# Tuning a minibinder against an Asgard ferredoxin:thioredoxin reductase

The starting design is a 78-residue minibinder that rests two of its helices against ferredoxin:thioredoxin reductase from the Asgard group.

Target sequence: MKEKTAEDVSKYVKQVADKRGWILHPNDDGTLDMLVDGLKDYYNRVGYFNCPCRDSYEDMKFDRDIMCPCDYAQPDIDEFGRCYCALFLDPDFDFKVEIEMIPERRPEEKW

Starting design: DRRERRLRRLEILLRRAEQNPEGQRELFEFIIFNGFDGFPVLKEVHEKYKDKMKKINPFLAQIFEQFLEREERRRKRQ

On binder helix 2, R25 forms a salt bridge with target D37, F28 lies against target M34, P52 and C53, and F33 meets target Y42. On helix 4, F59 nestles among target residues including H25, A86 and I99. Farther along, binder R70, R73 and R74 gather around target W111 and the acidic residues near it.

All structures and binding effects here are computational predictions, with no experimental measurements behind them.

## 1. I32->T

The first change, I32->T in helix 2, is predicted to strengthen binding. Isoleucine and threonine both just graze target P52, so the contacts don't explain the gain. A smaller, more polar side chain may simply suit a position with so little hydrophobic contact to the target. T32 is carried forward.

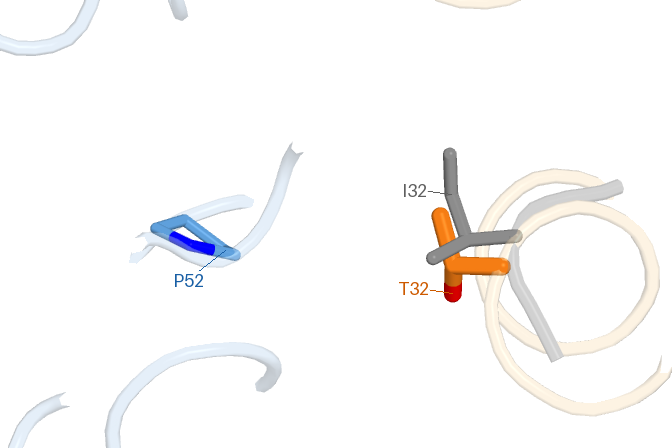
I32->T beside target P52, with the old side chain in gray, the new one in orange and the target in blue. Only one of the repeated predictions is pictured each time, with dashes for its possible hydrogen bonds; some don't hold up in repeat predictions, and the text doesn't count them.

## 2. F59->Q + Q62->F

Computed binding goes down sharply with F59->Q + Q62->F. In the running best, F59 is surrounded by target H25, R82, A86, F93, F95 and I99, while Q62 hydrogen-bonds to the backbone of target M101. The variant cannot be placed reliably on the target. The swap presumably takes a ring out of a largely nonpolar site and puts one where a hydrogen-bonding group belongs.

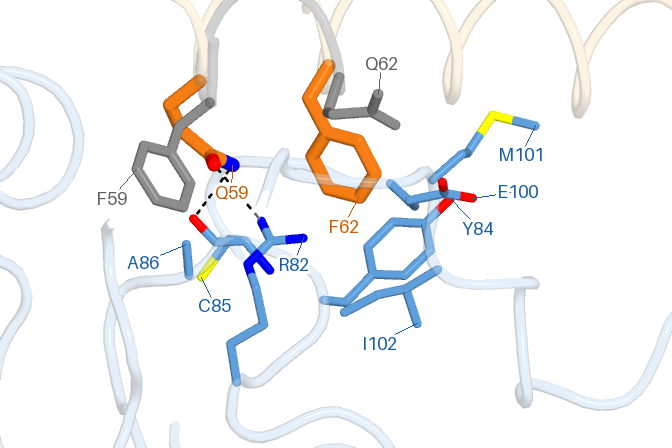
F59->Q + Q62->F, with target residues including R82, Y84, A86 and M101.

## 3. R74->L

R74->L, late in helix 4, is predicted to weaken binding. Leucine still leans on target W111 but cannot replace arginine's salt bridge to target D55. Binder F36 also loses target D55, and binder R70 loses target C53 and R54. Covering the tryptophan appears to be only part of this arginine's job.

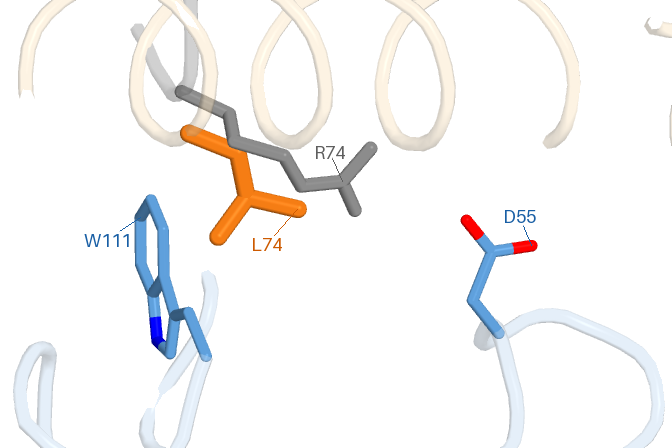
R74->L next to target D55 and W111.

## 4. N57->H + R74->K

Together, N57->H + R74->K are predicted to destabilize the complex. Binder loop residue 57 trades its hydrogen bond to target T31 for contact with target D29. K74 stays against target W111 but, despite its charge, makes no bridge to target D55. Binder R70 also loses its bond to the target C53 backbone. Either change could be responsible.

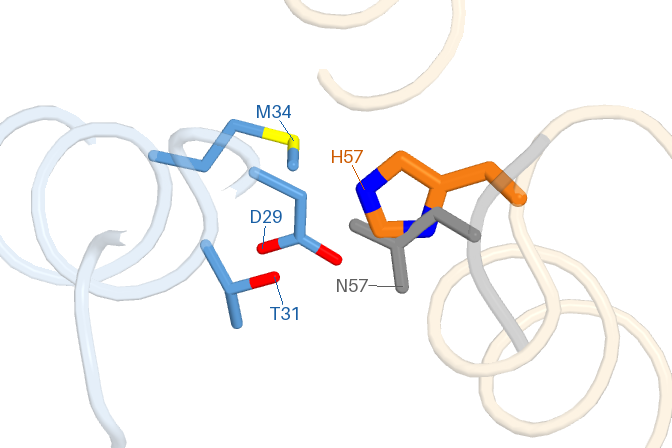
N57->H among target D29, T31 and M34.

## 5. P21->I

With P21->I in helix 2, computed binding goes down. Proline only brushes target D29 and G30, whereas isoleucine settles against G30. Elsewhere, some contacts appear, including a bridge from binder R25 to target D33, but binder F28 loses target C53 and binder F36 loses target D55. The closer local fit may come at the price of shifting the rest.

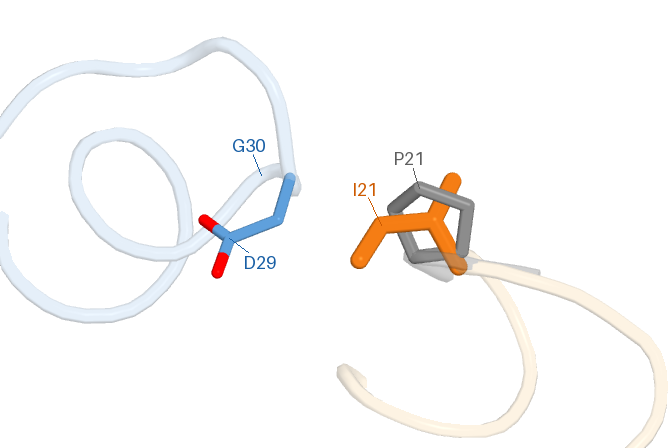
P21->I beside target D29 and G30.

## 6. N57->E + Q62->H

The pair N57->E + Q62->H is predicted to weaken binding greatly. It replaces the amides that hydrogen-bond to target T31 and the target M101 backbone, and no dependable bound arrangement emerges. Glutamate might be repelled by nearby target D29, and histidine may not match glutamine's reach, but the two effects cannot be separated.

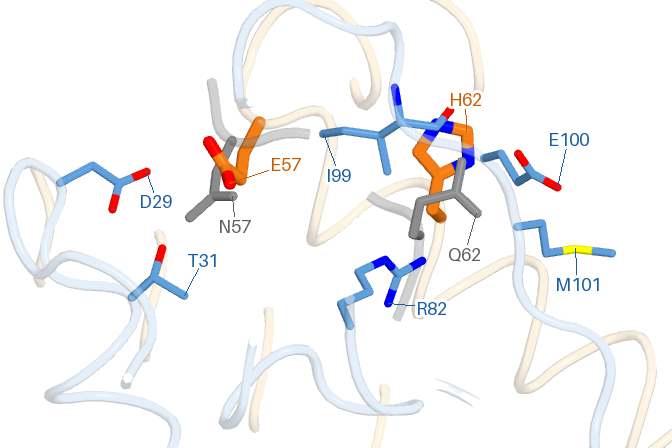
N57->E + Q62->H, with target residues including D29, T31, I99 and M101.

## 7. R25->E + F59->L

A large drop in computed binding follows R25->E + F59->L. The variant's position is too uncertain to read new contacts from. Chemically, E25 puts an acid where arginine pairs with target D37, and L59 offers less surface than phenylalanine to the site around target A86 and I99. Both are plausible costs.

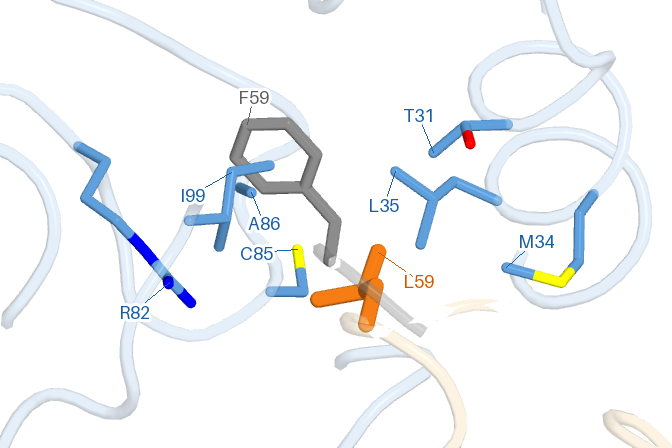
F59->L, with target residues including T31, R82, A86 and I99.

## 8. R25->K + F36->R

R25->K + F36->R is predicted to stabilize the complex. K25 preserves the salt bridge to target D37 and adds contact with target M34. In the binder loop, F36 merely rests against target D55, while R36 forms a salt bridge with it, although binder R74 gives up its own. A cation seems a more suitable neighbor for aspartate, but neither change is tested alone. Both join the running best.

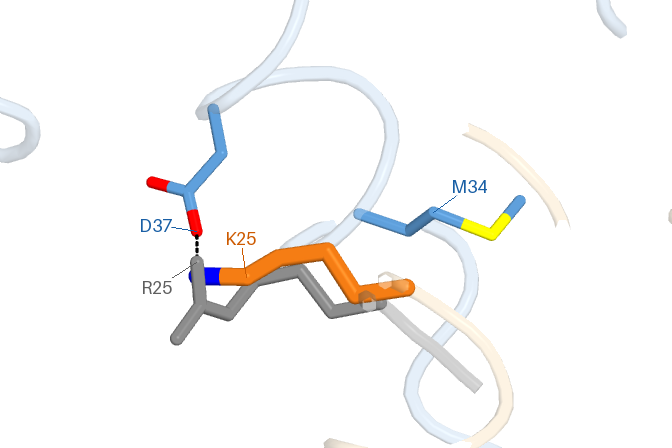
R25->K alongside target M34 and D37.

## 9. P21->R + F28->H

Computed binding goes up with P21->R + F28->H. Where proline has no lasting contact, R21 hydrogen-bonds to the backbone of target N27 and D28, lies against G30 and bridges to D33. H28 keeps target M34 and P52, lets go of L35 and C53, and adds a hydrogen bond to the P52 backbone.

These polar contacts may outweigh the losses elsewhere: binder K25's bridge to target D37, and binder F59's contact with target F93 and F95. The gain belongs to the pair, and both changes are kept.

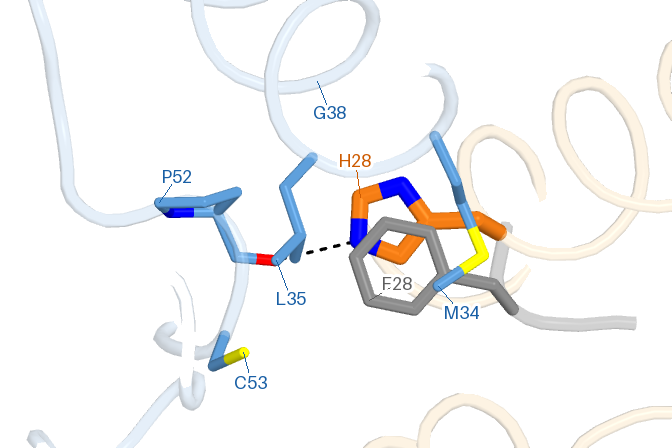
F28->H among target M34, L35, G38, P52 and C53.

## 10. L60->F

On its own, L60->F in helix 4 is predicted to destabilize the complex severely. Both side chains touch target M34. Binder Q62 loses its bond to the target I99 backbone, but other hydrogen bonds appear, so the contacts hardly account for so large a drop. Perhaps the rigid ring fits poorly in a space that suits leucine.

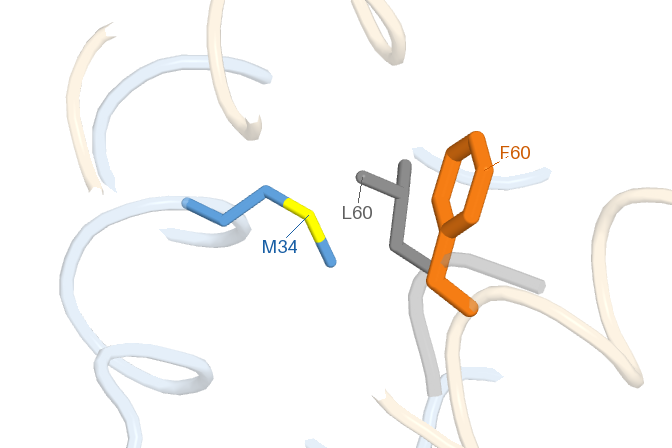
L60->F against target M34.

## 11. F59->E + R70->T

For F59->E + R70->T, computed binding falls steeply. In the running best, R70 hydrogen-bonds to target Y84 and the C53 backbone, bridges to D55, and lies along R54 and W111. The variant finds no trustworthy placement. Threonine is probably too short to span that network, while E59 would bring a charge into phenylalanine's site by target A86 and I99.

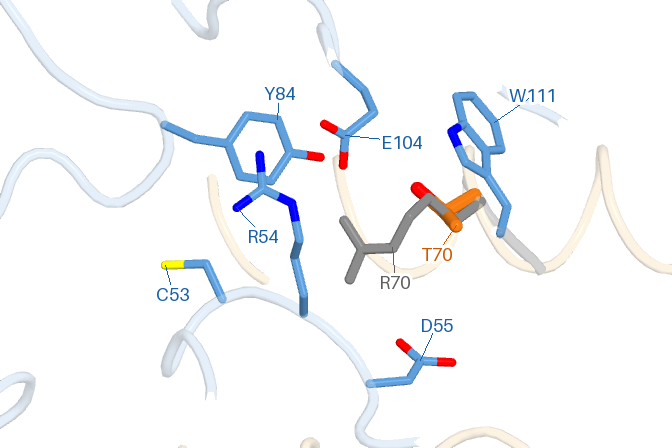
R70->T, with the variant laid onto the earlier design's pose, near target C53, R54, D55, Y84, E104 and W111.

## 12. Q24->F + F33->M

Q24->F + F33->M, both in helix 2, is predicted to weaken binding substantially. F24 gains real contact with target G30 and M34, where glutamine only skims the surface. But F33 covers target D41, Y42 and R45, and methionine scarcely reaches R45. Binder L60 also loses target M34. Removing one ring, crowding that methionine with another, or both could explain the result.

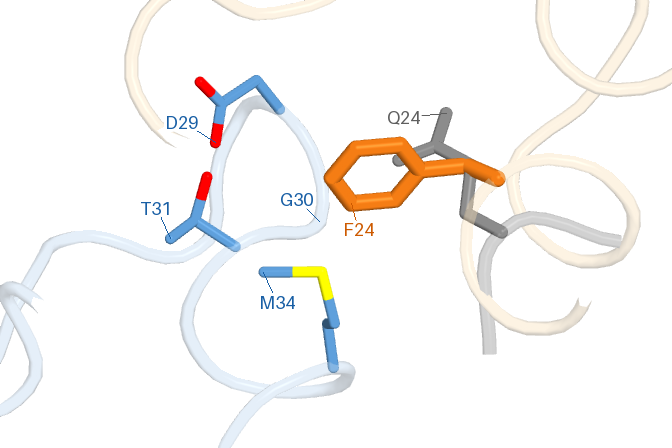
Q24->F near target D29, G30, T31 and M34.

## 13. T32->S + L60->E

Combining T32->S + L60->E sends computed binding far down. Beforehand, T32 touches target Y42 and L60 touches target M34; afterward, the binder's placement is unresolved. A carboxylate beside methionine looks more costly than threonine's lost methyl group, though this variant cannot apportion the effect.

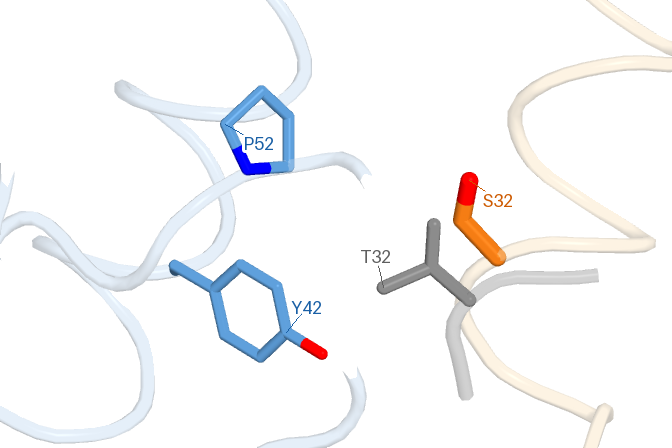
T32->S near target Y42 and P52.

## 14. K25->F + F33->W

The changes K25->F + F33->W are predicted to destabilize the complex markedly. F25 keeps lysine's neighbors, target D33 and D37, and adds M34, but offers those acids no positive charge. W33 retains target Y42 and R45 while losing D41. Binder T32 also leaves target Y42, and binder R70 loses its bridge to target D55, suggesting that the added bulk disturbs the wider fit.

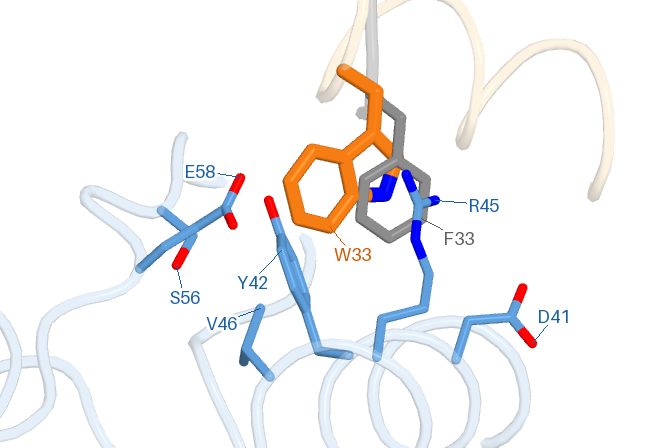
F33->W, with target residues including D41, Y42 and R45.

## 15. L60->W + F67->H

With L60->W + F67->H, computed binding drops a long way. W60 still meets target M34, but H67 only grazes target D55, where phenylalanine lies across C53, R54 and D55. Binder R21 loses its bridge to target D33 as well. Given variant 10, a large ring at 60 is suspect, and the thinner contact at 67 may add to the cost.

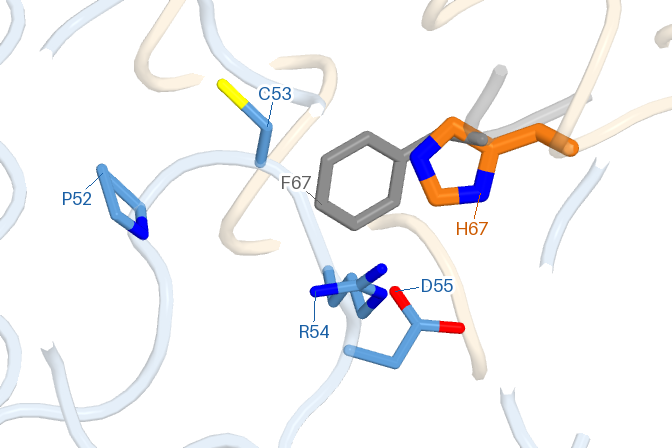
F67->H beside target P52, C53, R54 and D55.

## 16. E29->K

The charge reversal E29->K in helix 2 is predicted to strengthen binding. Glutamate sits close to target D41, acid facing acid, and lysine rests against that same residue. No salt bridge appears, so relief of repulsion is the likeliest explanation. K29 enters the running best.

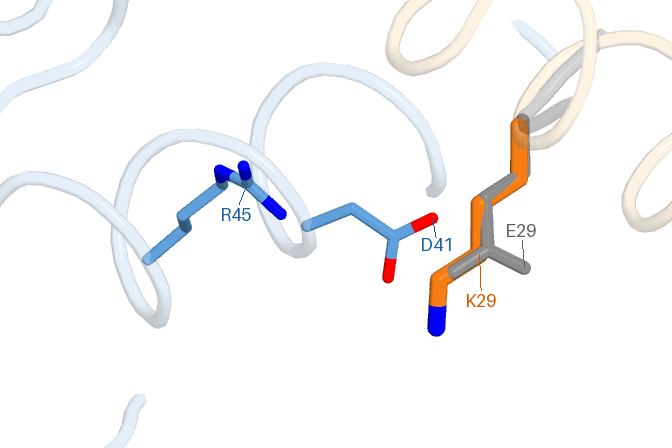
E29->K near target D41 and R45.

## 17. R70->I

R70->I is predicted to weaken binding. Isoleucine touches target E104 and W111, but gives up arginine's hydrogen bonds to target C53 and Y84 and its bridge to D55. Binder Q66 also loses its bond to the target Y84 backbone. As at position 74, nonpolar contact with the tryptophan seems unable to replace a polar network.

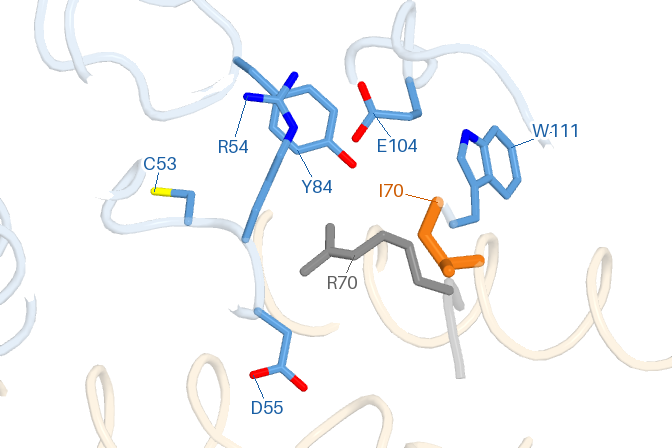
R70->I among target C53, R54, D55, Y84, E104 and W111.

## 18. D1->N + K76->A

Computed binding is essentially unchanged by D1->N + K76->A. Neither the binder's first residue nor position 76 in helix 4 makes persistent contact with the target, before or after, which fits the neutral result. The running best stays as it is.

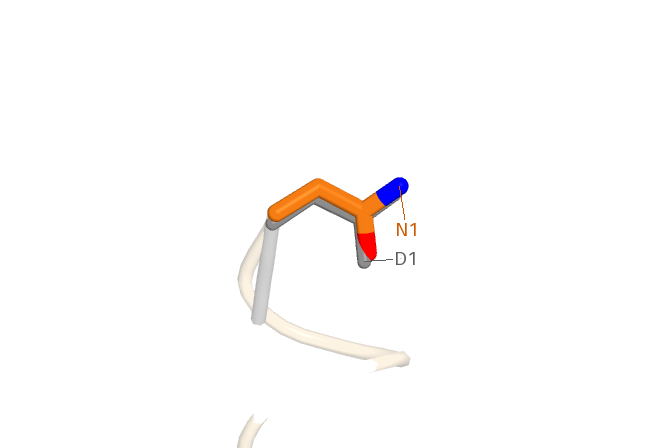
D1->N, with no target residue close enough to be drawn.

## The resulting design and what the target wants

The overall best is variant 16, which carries P21->R + R25->K + F28->H + E29->K + I32->T + F36->R. It is predicted to bind far more strongly than the starting design, and its interface is modelled with confidence.

Final sequence: DRRERRLRRLEILLRRAEQNREGQKELHKFITFNGRDGFPVLKEVHEKYKDKMKKINPFLAQIFEQFLEREERRRKRQ

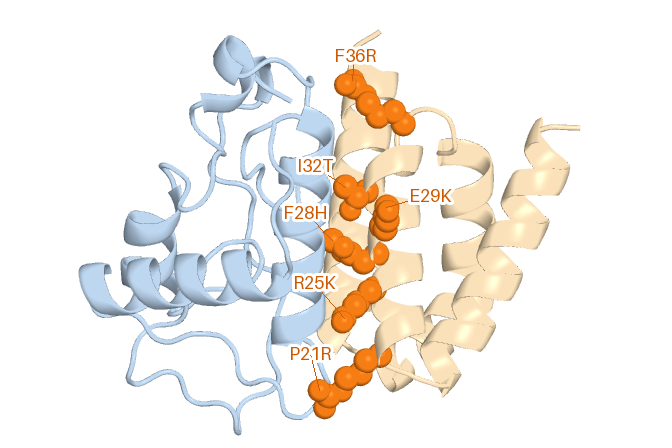
The final complex, with the target in pale blue, the binder in pale orange and the side chains that differ from the start as orange spheres.

Along helix 2, the predictions favor positive side chains at 21, 25 and 29, facing target D33, D37 and D41. The cleanest evidence is at 29, which changes alone. Side chains that hydrogen-bond to target backbone, R21 and H28, are favored as a pair. Near target Y42, the preferred arrangement is threonine at 32 beside phenylalanine at 33. Binder R36 arrives in a favorable pair but is not among the final contacts, so its role is less certain.

On helix 4, the predictions favor the original interface. F59 occupies the site by target A86 and I99, L60 meets target M34, and F67 covers target C53 through D55. The amides of Q62, Q66 and loop residue N57 supply hydrogen bonds. R70 and R74 combine contact with target W111 and salt bridges to D55, while binder R73 and R77 pair with target E108.

Single changes argue against an aromatic ring at 60, isoleucine at 21, and aliphatic replacements for R70 or R74. Paired changes suggest, less directly, avoiding the loss of F33, F59 or F67 and keeping acids away from binder positions 25, 57, 59 and 60. Overall, the predictions favor closely sized hydrophobic side chains, bordered by hydrogen-bond donors and positive charge.